# Editing a nanobody against a DUF695 domain-containing protein

The target was a DUF695 domain-containing protein from Pseudomonadota.

Target sequence: MAQAEDTWTVGKMNIMGKPVIYKFMSQLPDITIQKKLPWLTVISWKYDGSTNNGMPVSSDNKQMIALEDGLEEISGEESIYLPAYTATGNDLKEFVFYISDRDAFIDKLNESLSSHSSYPIEINFYKDEEWSDLTKLLYDFKGS

Starting nanobody, numbered sequentially along the chain: EVQLVESGGGLVQAGGSLRLSCVASGIPFGSGRSAWYRQPPGNERDWVATIVLSEPNYADSVKGRFTVSRDNAKNTLYLQMNSLEPEDTATYYCWDYRRDIWGQGTLVTVSS

In silico complex, binder last:
Amino acid sequence: MAQAEDTWTVGKMNIMGKPVIYKFMSQLPDITIQKKLPWLTVISWKYDGSTNNGMPVSSDNKQMIALEDGLEEISGEESIYLPAYTATGNDLKEFVFYISDRDAFIDKLNESLSSHSSYPIEINFYKDEEWSDLTKLLYDFKGS
Amino acid sequence: EVQLVESGGGLVQAGGSLRLSCVASGIPFGSGRSAWYRQPPGNERDWVATIVLSEPNYADSVKGRFTVSRDNAKNTLYLQMNSLEPEDTATYYCWDYRRDIWGQGTLVTVSS
């Protein structure tokens, strides 16, 4: 069952005059799932969007798709991670997850990407027990 | 709740130094683009410095005197301001790109 496709929304914002394209969960998951996944995890990719109004050119986008495929291969146990959204624009691509455990996530990520080339990414973790980051995003698109 | 809170402003003599802090809650600062702006009395908000991941950039008027940095463990953005001049007097704001939100500001007054 393709639950993710039925619950995903694509939206656009303008931030400081540049477009940012989001693909995000259409609603928060059940509260019991939220409690199991207290770590907001952001994988960030700074790219050169100067020739494409802040959006990635085709060669960068191809590599970003390759990374995304590896991220999707991480074990499908929902108690370990849940994809929340991606954001693309103004020279920055972000892949955002809520996860249960930082070390477990890194181990799974390294396993999934073991055959991949190196990507110019940075990974950051933030404790977000209230799921306020995704809640704010949903609110911003509901209000617009 | 997603918010940004600045601190560290105050009165300082010309030539002095201050370190401003901006603590973020509900969003990760270190995963994206963050910036400092300032609003001098009676004027528009001016860009001061930006940091994207690990790459800082500065307005010409502050280059060499100000340093932007972040501490991912504390989810905090910093602005180290050295060799302050009266023209640096302003309310300083931090800004987060991910949600296009601003802090409430912290006042810096540089006396001659």

All structures and binding effects described here were computed, not measured.

## Y97->G and D100->N

In the binder's CDR3, Y97 lay against target I15 and N90 and hydrogen-bonded to the G89 backbone, while D100 touched target I15. The mutant outperformed the starting design in silico and became the running best. G97 only grazed I15, and N100 retained its contact. Shedding bulk or negative charge may have outweighed the lost bond.

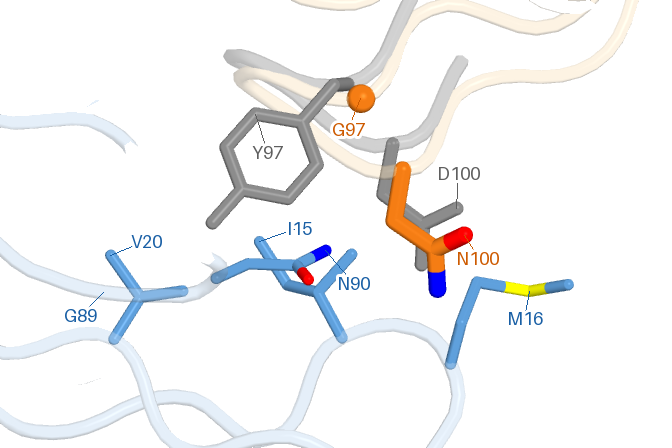
Y97->G and D100->N near target I15, G89 and N90, with old side chains gray, new ones orange and target residues blue. Only one of the repeated predictions is pictured each time, with dashes for its possible hydrogen bonds; the text goes by what most predictions agree on, which may be fewer bonds.

## V52->I and R99->A

V52 in CDR2 touched target K46. R99 in CDR3 bonded to target Y85 and D133 and leaned on K136 and L137. Predicted affinity fell sharply, and the mutant could not be placed reliably. Losing the arginine's salt bridge to D133 was a plausible cause, though neither edit was tested alone.

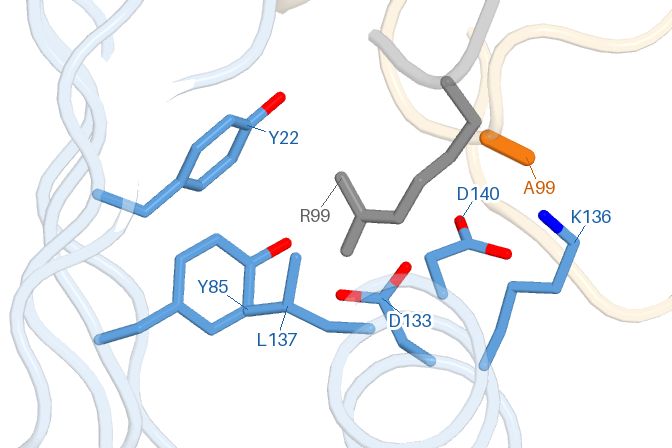
R99->A near target Y85, D133, K136 and L137.

## F29->Y and L53->N

F29 in CDR1 had no lasting target contact, and L53 in CDR2 rested on target S44 and E122. The mutant was far superior by the score, and both edits were kept. Y29 remained unengaged and N53 touched E122, while binder R98 lost its bonds to target Y85 and D133. An amide may have suited the polar patch better than leucine, but the contacts did not explain so large a gain.

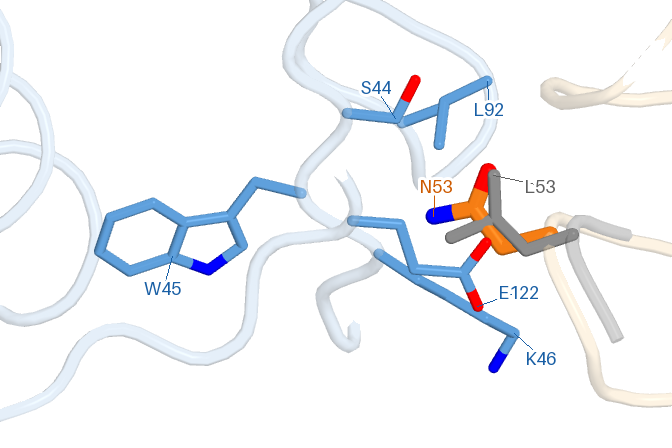
L53->N near target S44, K46 and E122.

## G30->I and G32->A

In CDR1, G30 brushed target N124, and G32 brushed target S44, L92 and E94. Predicted affinity rose, making this the running best. Neither new side chain made much contact, but the pose shifted: binder I27, P28 and Y29 gained target K136, D128 and L40, respectively, as binder G26 lost its backbone bonds. Replacing flexible glycines may have favored a better-fitting loop shape.

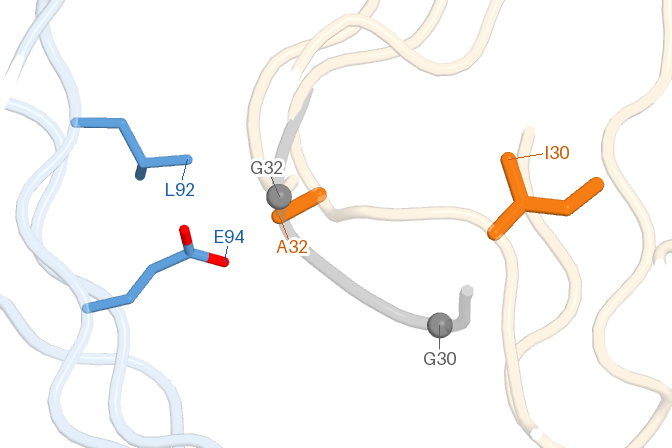
G30->I and G32->A with target L92 and E94.

## G97->F and R98->H

G97 grazed target I15. Its CDR3 neighbor R98 formed a salt bridge with target E94, lay against L92, and hydrogen-bonded to Y22 and the backbones of A87, G89 and L92. The mutant greatly underperformed the running best in silico. In a different pose, H98 kept Y22 but turned toward target Y85 and D133, and F97 scarcely reached E94. Histidine probably lacked the length and charge to sustain the arginine's network.

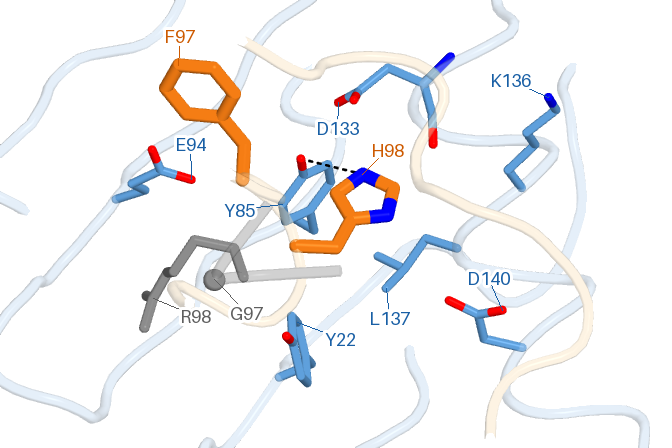
G97->F and R98->H near target Y22, Y85, E94 and D133.

## S31->M and E55->Y

S31 in CDR1 had no stable partner, whereas E55 in CDR2 formed a salt bridge with target K46. Predicted affinity fell steeply. The binder adopted another pose, with Y55 against target K127, D128 and E129 and M31 skimming target K136. The lost charge pair may have helped to orient CDR2.

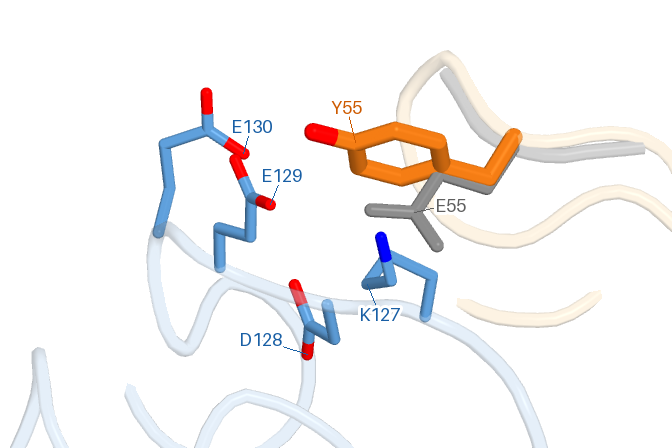
E55->Y near target K127, D128 and E129, with the old binder overlaid on the new pose.

## S54->R and R98->E

S54 in CDR2 hydrogen-bonded to target E122, and R98 paired with target E94. By the score the mutant was far inferior, and no dependable pose emerged. Glutamate at position 98 would be expected to repel E94, although the bulky R54 may also have interfered.

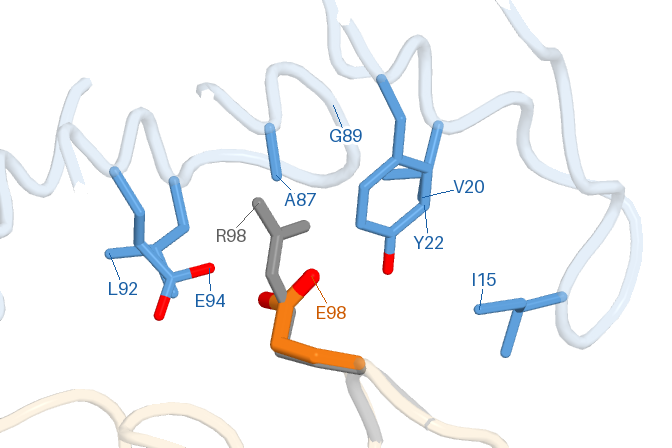
R98->E near target Y22, L92 and E94, with the mutant overlaid on the earlier pose.

## S31->M and R98->H

S31 lacked a steady partner, while R98 held target E94 and the nearby backbone. The mutant underperformed in silico. The pose changed, bringing H98 to target D133, K136 and L137, with M31 just reaching K136. Histidine had now moved this way with two different companion edits, suggesting that it could not fill the arginine's site.

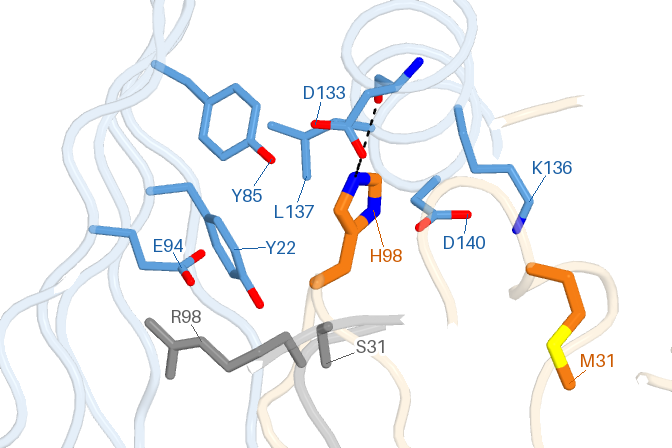
S31->M and R98->H with target Y22, D133, K136 and L137.

## V52->I and G97->F

V52 rested on target K46, and G97 lightly touched target I15. Predicted affinity fell far below that of the running best. I52 kept K46 and F97 met target I15, V20 and N90, but binder I27, N53 and N75 lost contacts. The added bulk may have unseated other parts of the interface.

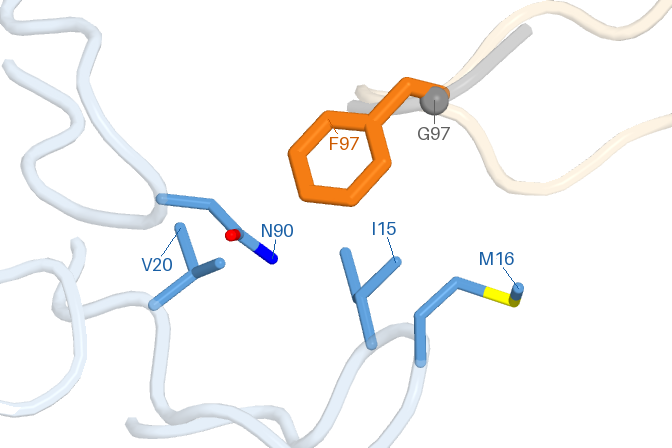
G97->F near target I15, V20 and N90.

## N53->A and E55->G

N53 hydrogen-bonded to target S44 and touched E122, while E55 paired with target K46. The mutant was much inferior by the score and had no trustworthy pose. Stripping two polar side chains probably deprived CDR2 of its hold.

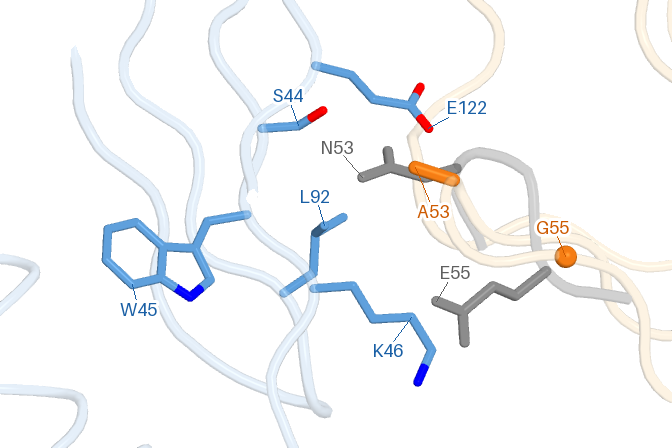
N53->A and E55->G near target S44, K46 and E122, with the mutant overlaid on the earlier pose.

## Y29->F and N57->D

Y29 nestled against target L40, V42 and Y126, while N57 in CDR2 had no consistent contact. In silico, the mutant underperformed by a wide margin. F29 only grazed Y126, D57 stayed unengaged, and binder R98 traded bonds to target A87 and G89 for Y85 and D133. The hydroxyl may have helped seat the ring, but the added charge could also have mattered.

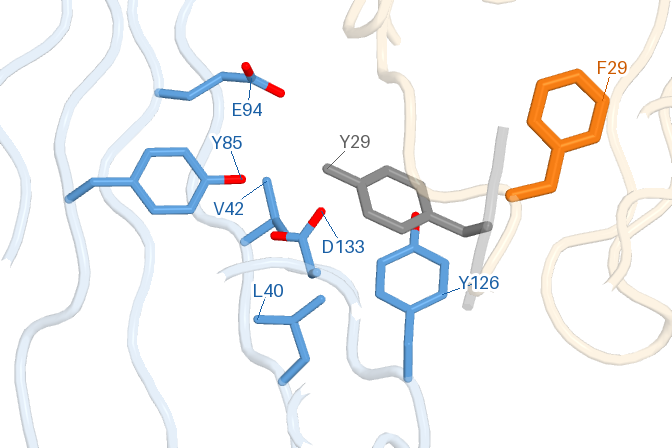
Y29->F near target L40, V42 and Y126.

## Y29->T and G97->E

Y29 covered target L40, V42 and Y126, and G97 skimmed target I15. Predicted affinity fell. T29 reached only Y126, and although E97 hydrogen-bonded to target N90, framework residues Y37 and W102 lost target M16. The new bond apparently did not repay the lost hydrophobic packing.

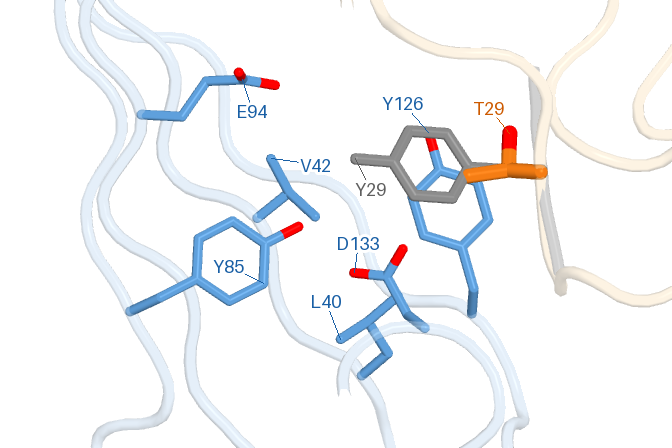
Y29->T near target L40, V42 and Y126.

## E55->S and G97->F

E55 formed the salt bridge to target K46, and G97 made glancing contact with target I15. The mutant proved far inferior by the score, and its placement was uncertain. Both the missing charge and the added ring echoed earlier losses, so either could have been responsible.

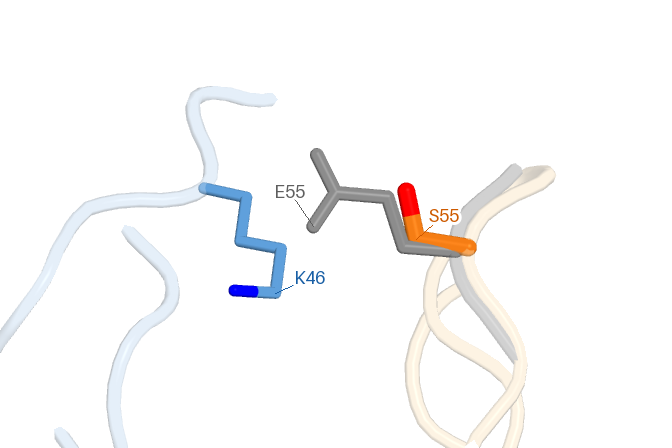
E55->S beside target K46, with the mutant overlaid on the earlier pose.

## A32->W and R33->N

In CDR1, A32 brushed target L92 and E94, and R33 hydrogen-bonded to both the side chain and backbone of target N90. The mutant underperformed in silico. W32 engaged target N124 and Y126, but N33 kept only the backbone bond, and binder R98 lost target A87. A looser hold around N90 may have outweighed the tryptophan's gains.

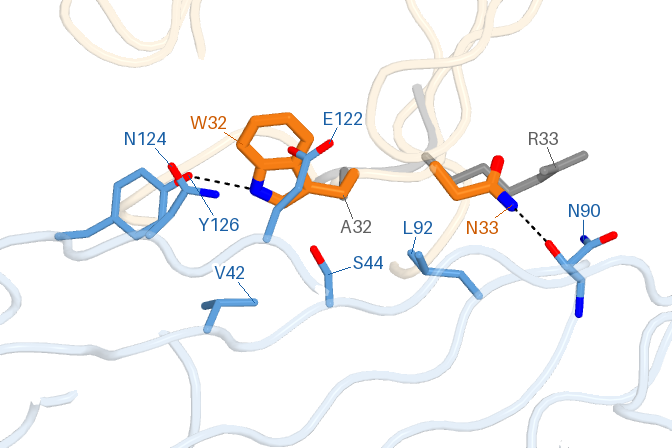
A32->W and R33->N near target N90, N124 and Y126.

## I27->W and R98->L

I27 in CDR1 leaned on target K136, and R98 made its network around target E94. Predicted affinity fell heavily. W27 touched target D133 and K136, but L98 retained only the bond from its own backbone to target Y22. Leucine's inability to replace the other polar contacts was the likely cost.

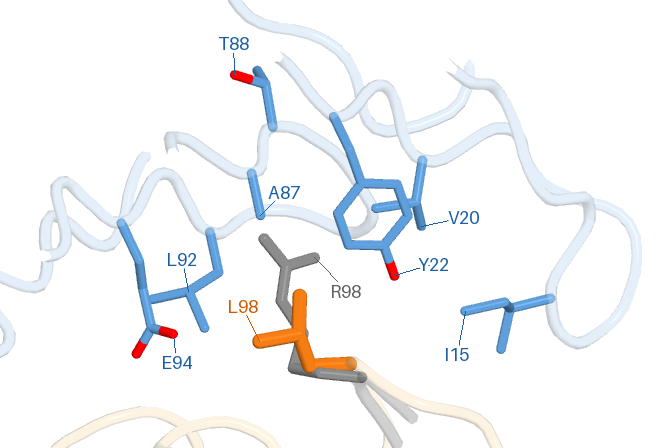
R98->L near target Y22, A87, L92 and E94.

## P28->Y and V52->Y

P28 in CDR1 lay against target D128 and D133, and V52 against target K46. The mutant underperformed severely in silico. Two large rings may have crowded sites suited to compact residues, but no reliable pose was available to show this.

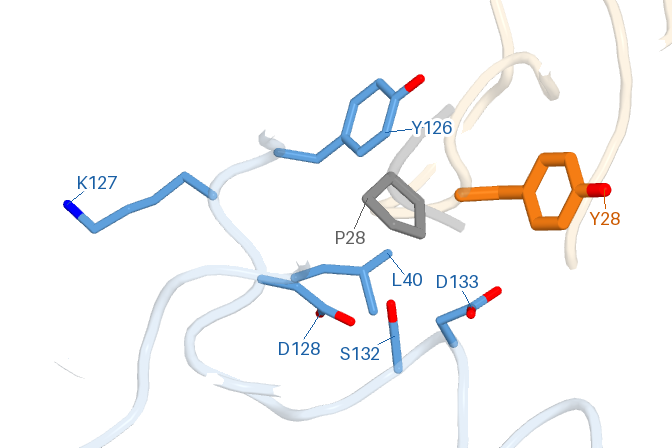
P28->Y near target Y126, D128 and D133.

## R33->L and R98->Y

R33 bonded to target N90, and R98 to target E94 and the neighboring backbone. By the score, the mutant was far inferior to the running best. L33 touched N90 without hydrogen bonds. Y98 preserved bonds to target Y22, G89 and L92 but not the salt bridge, suggesting that filling these sites was not enough without the arginines' charge and full bonding.

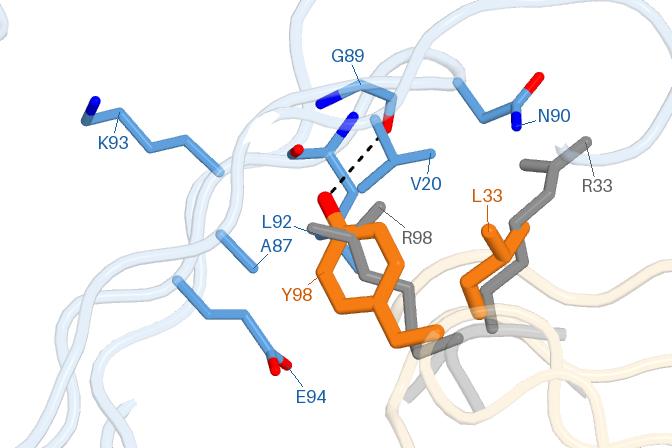
R33->L and R98->Y near target G89, N90, L92 and E94.

## The final design and what the target favored

The best design came from the fourth mutant and carried F29->Y, G30->I, G32->A, L53->N, Y97->G and D100->N. It far outperformed the start in silico, and its interface was predicted with confidence.

Final sequence: EVQLVESGGGLVQAGGSLRLSCVASGIPYISARSAWYRQPPGNERDWVATIVNSEPNYADSVKGRFTVSRDNAKNTLYLQMNSLEPEDTATYYCWDGRRNIWGQGTLVTVSS

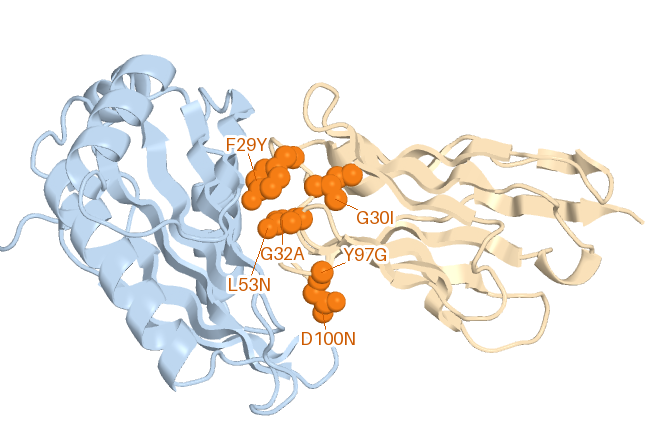
The final complex, with the target pale blue, the binder pale orange and side chains that differ from the start as orange spheres.

Because edits came in pairs, preferences at single positions remained inferences. The predictions most consistently favored arginine at binder position 98, whose long, positive side chain reached target E94 and the backbones of A87, G89 and L92. They also favored binder R99 opposite target D133, R33 at target N90, and an acidic E55 opposite target K46. Small polar residues at binder positions 53 and 54 suited target S44 and E122.

For packing, the predictions favored tyrosine at binder position 29 over target L40, V42 and Y126, with compact residues at binder positions 28, 32 and 52 and glycine at 97. Binder Y37, W95 and W102 covered target M16 but were never varied. The changes to avoid, by these predictions, were removing the charged anchors, stripping CDR2 of polar groups and putting large rings at the compact positions, even where a ring gained contacts of its own.